Nanobody substitutions against an Archease domain-containing protein, mutant by mutant

The target is an Archease domain-containing protein from Ecdysozoa.

Target sequence: MEVEFNKNDIEFPVKKYEYLDHTADVQLHAWGSSMKEAFEQCGIAMNGYMTDLETVSVEKCYKIEAQGDDLENLLFRFLDELLFLFCAEPFLIARKIDITKFDLETFSVECLCYGEPFDLQRHPQGTEVKAITYSAMQINQEPERNYYEVFVIIDI

Starting nanobody, numbered sequentially from its first residue: QVQLVESGGGLVQAGGSLRLSCTASGRTDSIMAMAWFRQAPGKEREFLATVLWSSGSTYYMDSVKGRFTISRDKGKNTVYLQMDSLKPEDTAVYYCTALSLSDGPDFYWGQGTQVTVSS

A model of the two together, with the target as the first chain:
């Protein structure tokens, strides 16, 4: 669902993710000071594998929702919704992801995705993300250290 | 290059059903998703539904949710659109598309197949 926003209010997060080699696939490793931030960084990491996010302008904002049965299923469904946002109209490549509701009792998220439709004349082609997998998925929490991280293998 | 061939269109009475098929050939290993659009005379092309190729996850526009079902058969490189409870407003040329990064939002398109729903 497209939502209105003020472009002047948009700040981009510091990069808190990396890509790890995993045979013919790639493993996303993302972290943050909260579980919300780790999820957001993981979504940005996935999109950053498909294009250079520095080339993506913030022209549109879309709200998405995901719900899972547990935290790992929630991460899977959250990333799948982001992939769907790219693979169906509006074909949005999100550069910023802001989880506005993160409910660990119901395993649900609402988030705002900021970016623009993918356009090969503006955005360099990276590598296709074909699927999110549960293979070796990890969600680690170290609340005393204010450190939360996720590992997700994506099929490329 | 990906080549797409649609089939299954035709004339059907309101309330009836049709099943459209679209077979992809060529460099199909780069396909992330396949989708259906339609275009009625004098209107812009309308997105209907998509299926993520590897996972099989599906998404539908509200206008067709509950009436149309998208599915795929990876072994045949084929996507389907099962259309039930058809209305005269569903009359359009239906297009299959394949999304890859190399094609971007200008999806690789088939030639289209005509669906006509009579009252």
């Amino acid at each position: 669902m497209e939502v209105e926003f003020n472009k002047n209010d948009i700040e981009f997060p510091v990069k808190k993710y990396e890509y790890l080699d995993h045979t013919a696939d790639v493993q996303l490793h993302a972290w943050g000071s909260s579980m919300k931030e780790a999820f957001e960084q993981c979504g940005i990491a996935m999109n950053g594998y498909m294009t250079d996010l520095e080339t993506v302008s913030v022209e549109k904002c879309y709200k998405i929702e995901a719900q899972g049965d547990d935290l790992e299923n929630l991460l899977f469904r959250f990333l799948d919704e982001l992939l769907f946002l790219f693979c169906a109209e509006p074909f949005l490549i999100a550069r910023k992801i802001d989880i506005t509701k993160f409910d660990l009792e119901t395993f649900s998220v609402e988030c705002l995705c900021y970016g623009e439709p993918f356009d090969l004349q503006r955005h360099p082609q990276g590598t296709e993300v074909k699927a999110i997998t549960y293979s070796a998925m990890q969600i680690n929490q170290e609340p005393e250290r204010n450190y939360y991280e996720v590992f997700v293998i994506i099929d490329i | 290059q990906v080549q797409l061939v649609e089939s299954g269109g035709g004339l059907v009475q309101a309330g009836g059903s049709l099943r459209l098929s679209c077979t992809a050939s060529g460099r199909t290993d780069s396909i992330m998703a396949m989708a259906w659009f339609r275009q009625a005379p004098g209107k812009e092309r309308e997105f209907l539904a998509t299926v993520l190729w590897s996972s099989g996850s599906t998404y539908y526009m509200d206008s067709v949710k509950g009436r149309f079902t998208i599915s795929r058969d990876k072994g045949k490189n084929t996507v389907y659109l099962q259309m039930d409870s058809l209305k005269p407003e569903d009359t359009a040329v239906y297009y299959c598309t394949a999304l890859s990064l190399s094609d971007g939002p200008d999806f690789y398109w088939g030639q289209g197949t005509q669906v006509t729903v009579s009252s």

The structures here are computed models, and whether each change helped or hurt binding is likewise a computed prediction that no experiment has checked.

1. The first mutant carried Met32→Asp in CDR1 and Tyr59→Phe in CDR2. Met32 had lain against the target's Phe86, Cys87 and Glu128, while Tyr59 had rested on its Phe84. The pair was predicted to be severely harmful, so the starting design remained the incumbent. The modelling gave no trustworthy placement for either new side chain. A likely reason is charge: Asp32 would put a negative group among greasy residues and beside the target's own negative Glu128.

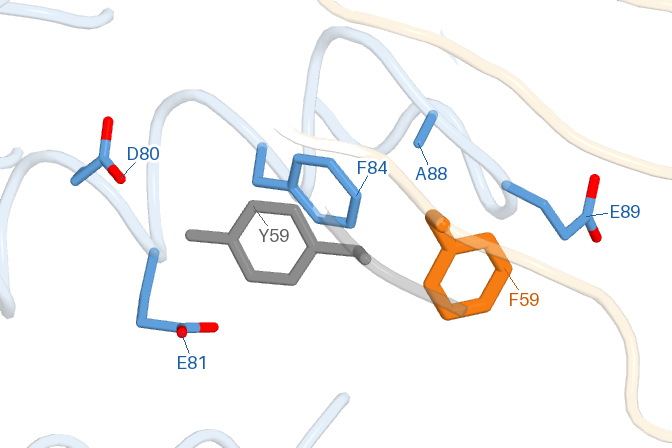
Close-up of Tyr59→Phe, with the old side chain gray, the new one orange and the target's Asp80, Glu81, Phe84, Ala88 and Glu89 in blue. Throughout, dashed lines are the polar contacts of just the one model drawn; only those that persist from model to model count as bonds in the text.

2. Next came Ile31→Leu in CDR1 and Thr58→Asn in CDR2. Neither old residue had held a steady contact with the target. This mutant was predicted to bind better and became the new incumbent. Leu31 now grazed the target's Lys130 and Asn58 grazed its Phe84, while the binder's unchanged Pro105 traded Asp119 for the greasier Phe91. These are small shifts, and they don't show which substitution mattered.

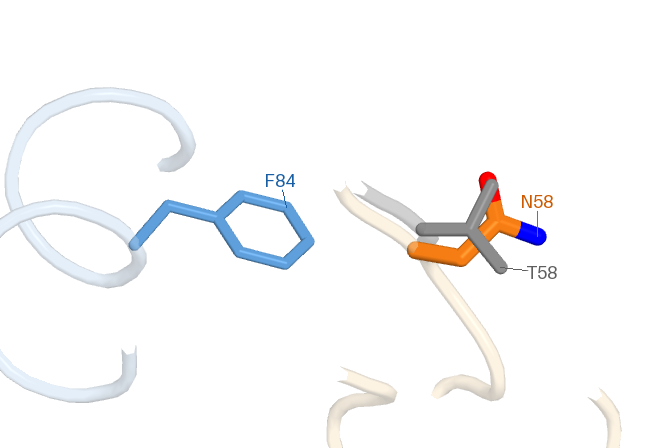
Close-up of Thr58→Asn near the target's Phe84.

3. Four substitutions were combined here: Asp29→Val, Ser30→Tyr and Leu31→Phe in CDR1, and Leu52→Ala in CDR2. Asp29 had made a hydrogen bond to the target's Lys130 through its backbone, Ser30 and Leu31 had only light contact with Glu128 and Lys130, and Leu52 had sat on Leu83, Phe84 and Cys87. The combination was predicted to destabilize the complex badly, and the incumbent stayed. No new contacts could be read with confidence. Ala52 is probably too small to cover the greasy patch that Leu52 had covered, though the other three changes may share the blame.

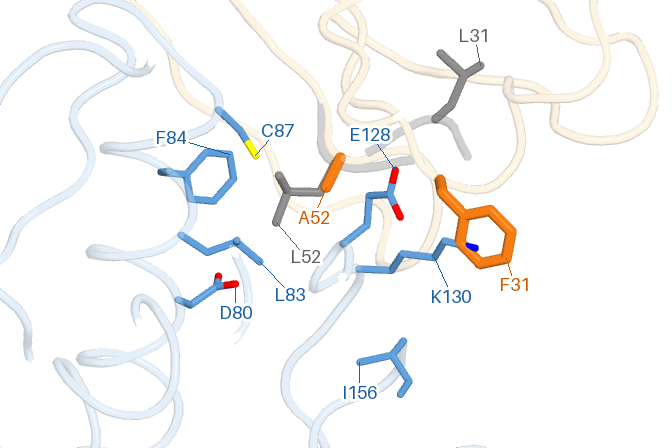
Close-up of Leu52→Ala and Leu31→Phe, with the mutant laid onto the earlier design's pose, near the target's Leu83, Phe84, Cys87 and Lys130.

4. This mutant had Met32→His in CDR1, Ser54→Arg in CDR2, and Asp103→Trp and Gly104→Val in CDR3. Met32 still touched the target's Phe86, Cys87 and Glu128. Ser54 lay on Lys130 and hydrogen-bonded to Asp155, and residues 103 and 104 merely skimmed Leu120. Binding was predicted to diminish greatly, leaving the incumbent in place. The new residues had no reliable modelled positions. Arg54 would bring a positive charge up to the target's positive Lys130, which may have outweighed any attraction to Asp155.

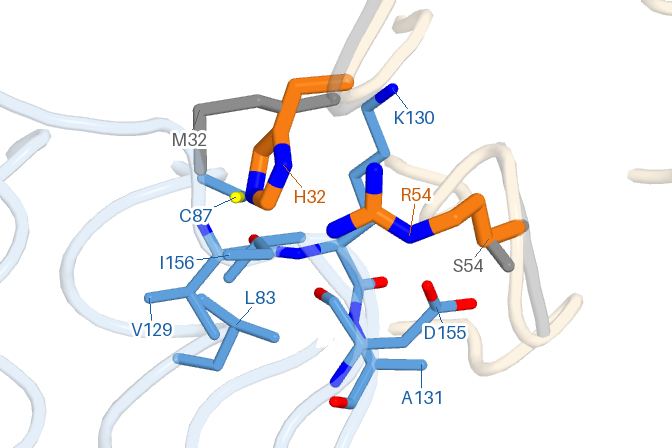
Close-up of Met32→His and Ser54→Arg, with the mutant laid onto the earlier design's pose, near the target's Cys87, Lys130 and Asp155.

5. The substitutions were Leu52→Glu and Ser54→Lys in CDR2, with Leu99→Ile and Phe107→Asn in CDR3. Leu52 covered the target's Leu83, Phe84 and Cys87; Ser54 met Lys130 and Asp155; Leu99 leaned on Phe86 and Cys87; Phe107 had no steady contact. The mutant was expected to hurt binding substantially, so it was not carried forward. Again, no dependable interface emerged. Glu52 would place a charge on a greasy surface, while Lys54 would face another lysine.

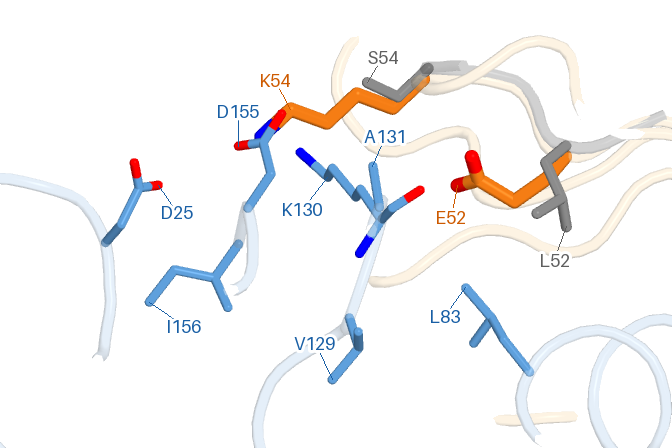
Close-up of Leu52→Glu and Ser54→Lys, with the mutant laid onto the earlier design's pose, near the target's Leu83, Lys130 and Asp155.

6. Here Leu52→Pro in CDR2 was joined by Ser102→Gly and Gly104→Pro in CDR3. Leu52 had the same three greasy target neighbors as before, Ser102 lightly touched Leu120, Gln125 and Glu128, and Gly104 skimmed Leu120. The predicted effect was strongly destabilizing, and the incumbent survived. The new contacts could not be resolved. Proline restricts the backbone and offers less greasy surface than leucine, a plausible problem at position 52.

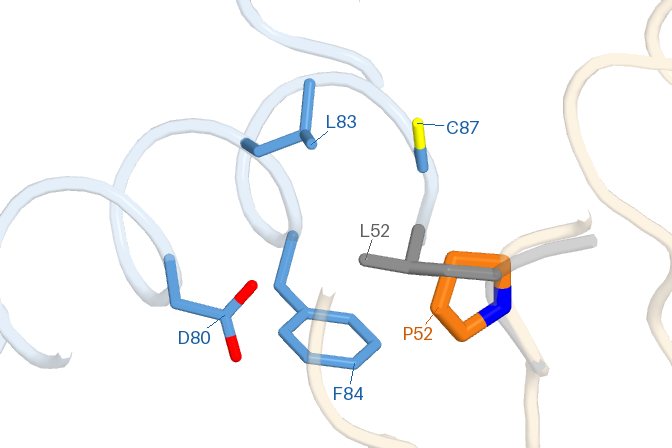
Close-up of Leu52→Pro, with the mutant laid onto the earlier design's pose, near the target's Leu83, Phe84 and Cys87.

7. Two CDR2 residues changed: Thr50→Ile and Ser57→Thr. Thr50 had rested on the target's Phe84 and Ala88, and its side chain had hydrogen-bonded to the backbone of Cys87. Ser57 had also touched Phe84. The mutant was predicted to bind much worse, and the incumbent was kept. Neither new side chain had a well-defined place. Both substitutions add bulk where the binder already lay close to the target, so crowding is a reasonable guess.

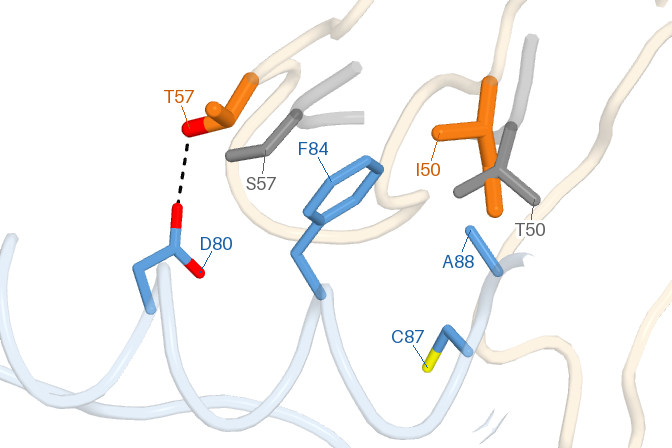
Close-up of Thr50→Ile and Ser57→Thr near the target's Phe84, Cys87 and Ala88.

8. Ala33→Tyr in CDR1 was paired with Ser102→Tyr in CDR3. Ala33 had fitted against the target's Cys87, and Ser102 had made light contact with Leu120, Gln125 and Glu128. This pair was predicted to be very harmful; the incumbent did not change. The binder took up a different pose, in which Tyr33 lay on Gln125 and its side chain hydrogen-bonded to that residue's backbone, while Tyr102 had no steady contact. Tyr33 is probably too large for the space Ala33 had occupied.

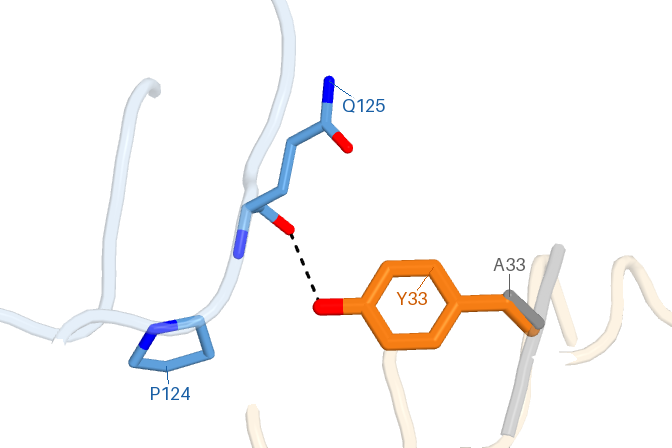
Close-up of Ala33→Tyr, with the old binder laid onto the new pose, near the target's Pro124 and Gln125.

9. The substitutions were Ser30→Thr in CDR1, Leu52→Pro and Ser57→Asn in CDR2, and Leu101→Met in CDR3. Ser30 only brushed the target's Glu128, Leu52 covered Leu83, Phe84 and Cys87, and Ser57 touched Phe84. Leu101 was the most deeply engaged, surrounded by Met50, Phe86, Phe118, Gln125, Thr127 and Glu128. The complex was predicted to be far less stable, so the incumbent stood. No contact pattern could be trusted. Pro52 may again have cost greasy cover; whether Met101 did harm cannot be separated out.

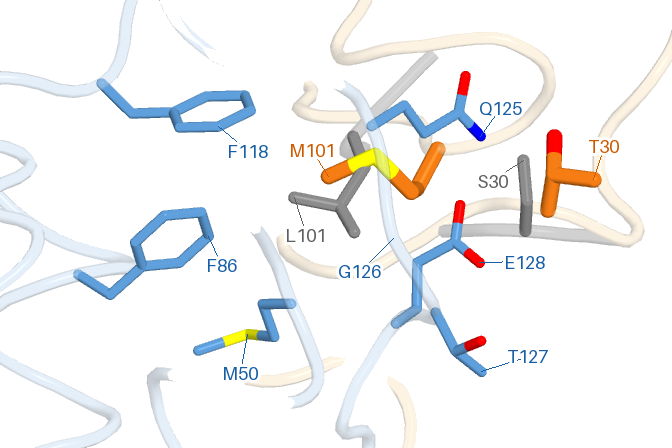
Close-up of Leu101→Met and Ser30→Thr, with the mutant laid onto the earlier design's pose, near the target's Met50, Phe86, Phe118 and Glu128.

10. Leu52→Phe in CDR2 was tried with Leu99→Thr in CDR3. Leu52 lay on the target's Leu83, Phe84 and Cys87, and Leu99 on Phe86 and Cys87. Binding was predicted to drop sharply, and the incumbent remained. The model was unsure of both new residues. Thr99 is smaller and more polar than leucine, a poor match for Phe86, while Phe52 may simply be too big.

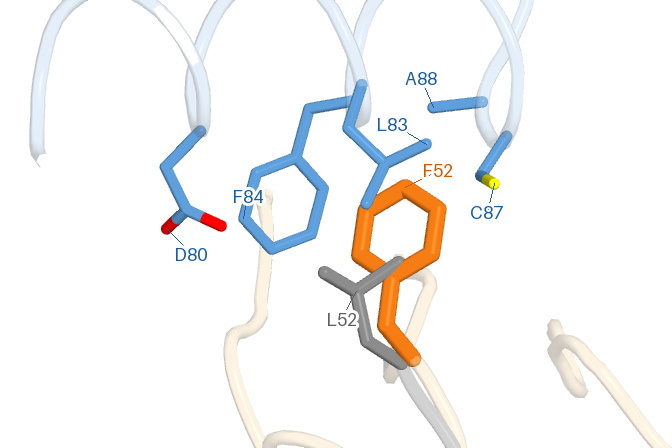
Close-up of Leu52→Phe, with the mutant laid onto the earlier design's pose, near the target's Leu83, Phe84, Cys87 and Ala88.

11. This mutant combined Ser54→Glu and Tyr59→Trp in CDR2 with Leu99→Phe and Ser102→His in CDR3. Ser54 touched the target's Lys130 and hydrogen-bonded to Asp155, Tyr59 lay on Phe84 and Ala88, Leu99 on Phe86 and Cys87, and Ser102 made only light contact. The set was predicted to boost binding and became the new incumbent. Glu54 met Lys130 and Ala131, Trp59 kept Phe84, Phe99 added Phe91, and His102 settled on Gln125. Ser57 gained a hydrogen bond to Asp80, although Ala33, Phe37 and Phe47 each lost a contact. Opposite charges at Glu54 and Lys130 probably helped, despite the like charge of nearby Asp155, but the four effects cannot be separated.

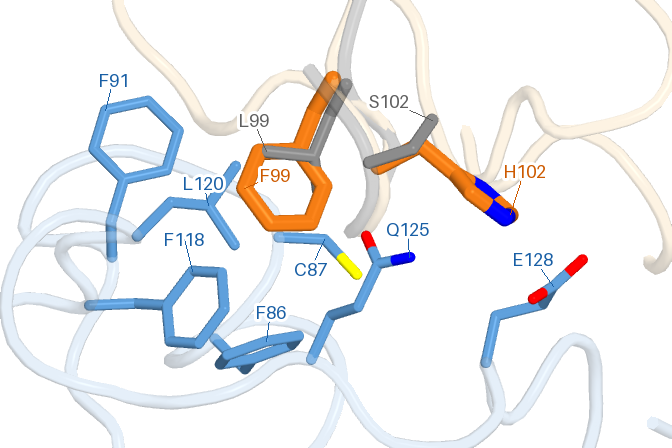
Close-up of Leu99→Phe and Ser102→His near the target's Phe86, Cys87, Phe91 and Gln125.

12. Asp29→Glu in CDR1, Asn58→Leu in CDR2 and Leu101→Lys in CDR3 came together. Asp29 gave the target's Lys130 a backbone hydrogen bond, Asn58 no longer had a steady contact, and Leu101 filled its pocket of Met50, Phe86, Phe118, Gln125, Gly126, Thr127 and Glu128. The mutant was expected to hurt badly, and the incumbent held. Its contacts could not be assigned. Lys101 would push a charge into a largely greasy pocket, which nearby Glu128 may not compensate.

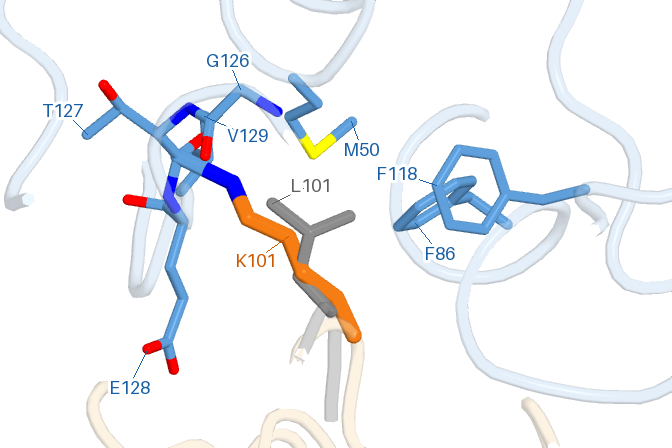
Close-up of Leu101→Lys near the target's Met50, Phe86, Phe118 and Glu128.

13. Ser30→Gly in CDR1 joined Thr50→Ala and Leu52→Ile in CDR2. Ser30 only grazed the target's Glu128, Thr50 lay on Phe84 and Ala88, and Leu52 on Leu83 and Cys87. This mutant was predicted to form a more stable complex and replaced the incumbent. Gly30 still grazed Glu128, Ala50 kept Phe84, and Ile52 kept Leu83. Elsewhere, Ala33 regained Cys87 and Phe47 regained Glu89. The smaller side chains at 30 and 50 may have eased the fit, but the contacts alone do not settle it.

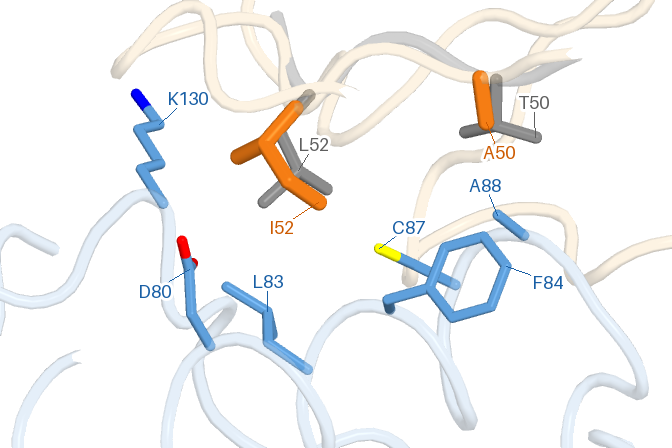
Close-up of Leu52→Ile and Thr50→Ala near the target's Leu83, Phe84, Cys87 and Ala88.

14. Ser57→Thr in CDR2 was combined with Phe99→Val in CDR3. Ser57 hydrogen-bonded to the target's Asp80, and Phe99 lay across Phe86, Cys87 and Phe91. The prediction was a large loss of binding, so the incumbent was retained. Nothing definite could be said of the new contacts. Val99 is much smaller and lacks an aromatic ring, so it probably covers those phenylalanines poorly.

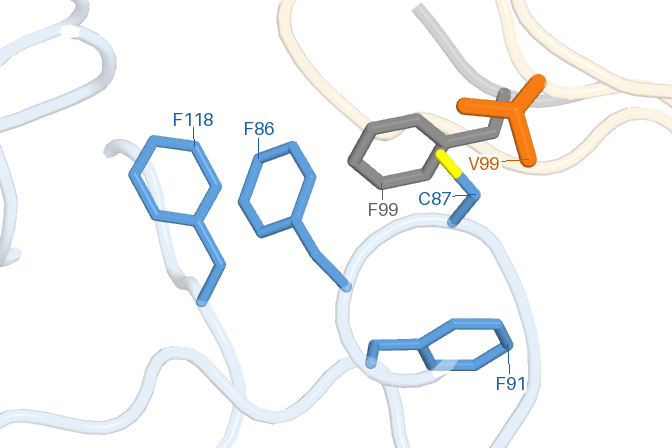
Close-up of Phe99→Val near the target's Phe86, Cys87, Phe91 and Phe118.

15. Two CDR2 residues changed, Glu54→Tyr and Ser57→Lys. Glu54 touched the target's Lys130 and Ala131 with Asp155 close by, and Ser57 hydrogen-bonded to Asp80. The pair was predicted to be markedly harmful and was dropped. The modelled interface was too uncertain to read. Tyr54 gives up the negative charge facing Lys130, a likely cost; why Lys57 did not make up for it beside Asp80 is unclear.

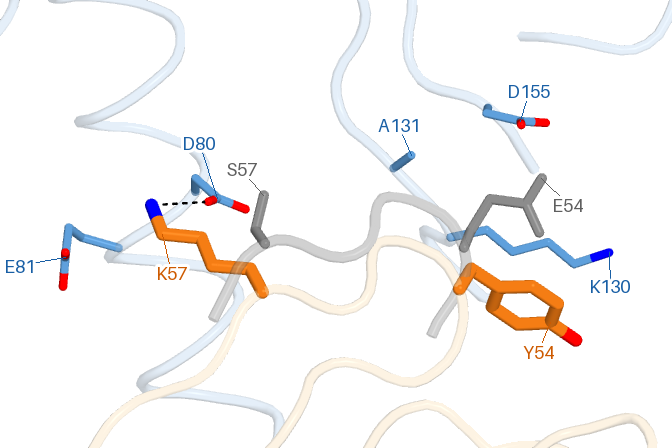
Close-up of Glu54→Tyr and Ser57→Lys near the target's Asp80, Lys130, Ala131 and Asp155.

16. Met32→Phe in CDR1 came with Leu101→Phe and Gly104→Ala in CDR3. Met32 touched the target's Phe86, Cys87, Glu128 and Val129, Leu101 filled its usual pocket, and Gly104 skimmed Phe118 and Leu120. This mutant was predicted to bind far worse, and the incumbent stayed. Yet Phe32 and Phe101 kept all the old neighbors, and Phe101 added a backbone hydrogen bond to Gln125. Ala104 moved to graze Gln125. Glu54 lost Ala131, and Phe99 and Pro105 both lost Phe91, while Phe47 and Phe107 each gained a contact. These modest trades do not explain so large a drop.

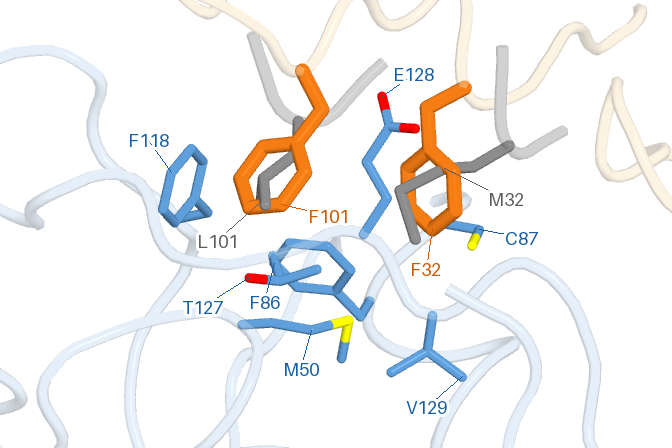
Close-up of Leu101→Phe and Met32→Phe near the target's Met50, Phe86, Phe118 and Glu128.

17. The last mutant had Ser55→Phe in CDR2 and Pro105→Tyr in CDR3. Ser55 just reached the target's Ala131, and Pro105 lay against Phe91 and Phe118. It was predicted to diminish binding heavily and was not adopted. Neither new residue was placed reliably. Both substitutions install a large ring in place of a small side chain, so poor fit is the simplest guess.

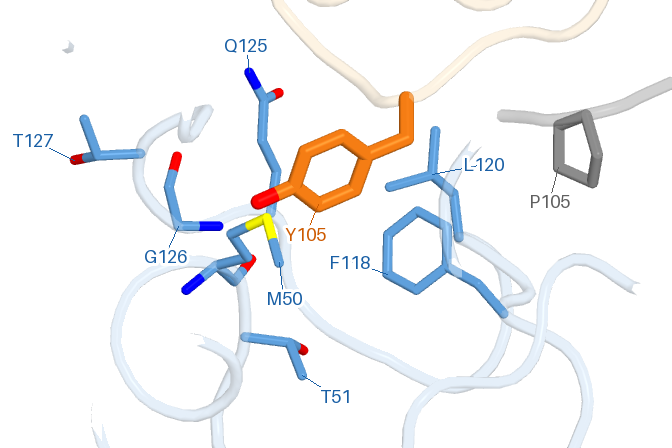
Close-up of Pro105→Tyr, with the mutant laid onto the earlier design's pose, near the target's Phe118, Leu120 and Gln125.

The overall best was therefore the mutant from paragraph 13, which also carries the substitutions from paragraphs 2 and 11. It is predicted to bind far better than the starting nanobody.

Final sequence: QVQLVESGGGLVQAGGSLRLSCTASGRTDGLMAMAWFRQAPGKEREFLAAVIWESGSNWYMDSVKGRFTISRDKGKNTVYLQMDSLKPEDTAVYYCTAFSLHDGPDFYWGQGTQVTVSS

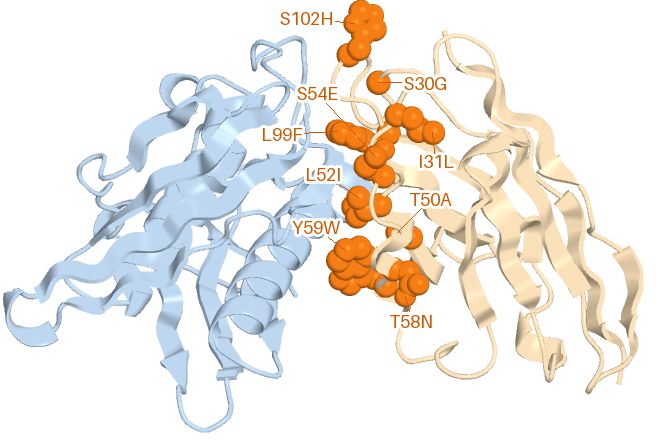
The whole final complex, with the target pale blue, the binder pale orange and the side chains that differ from the start shown as orange spheres.

What this target seems to want is a mostly greasy binder surface with a few well-placed polar groups. The predictions favor Leu101 in the pocket around Met50, Phe86 and Phe118, and Met32 beside Phe86 and Cys87; every replacement tried at either position fell in a losing mutant, even the greasy ones. At 99, a large aromatic such as Phe suits Phe86, Cys87 and Phe91, whereas Ile, Thr and Val all appeared in losing mutants. At 52, keep a mid-sized greasy residue, Leu or Ile, and avoid Ala, Glu, Pro and Phe. Small residues look best at 33 and 50, and Trp59 works well over Phe84.

Near Lys130, the predictions favor Glu54 over Arg, Lys or Tyr, with Asp155 as a remaining liability. Keep Ser57, which reaches Asp80, and Pro105, which meets Phe91 and Phe118. Since every mutant changed several residues at once, treat each of these as a lead to test singly, not a settled rule.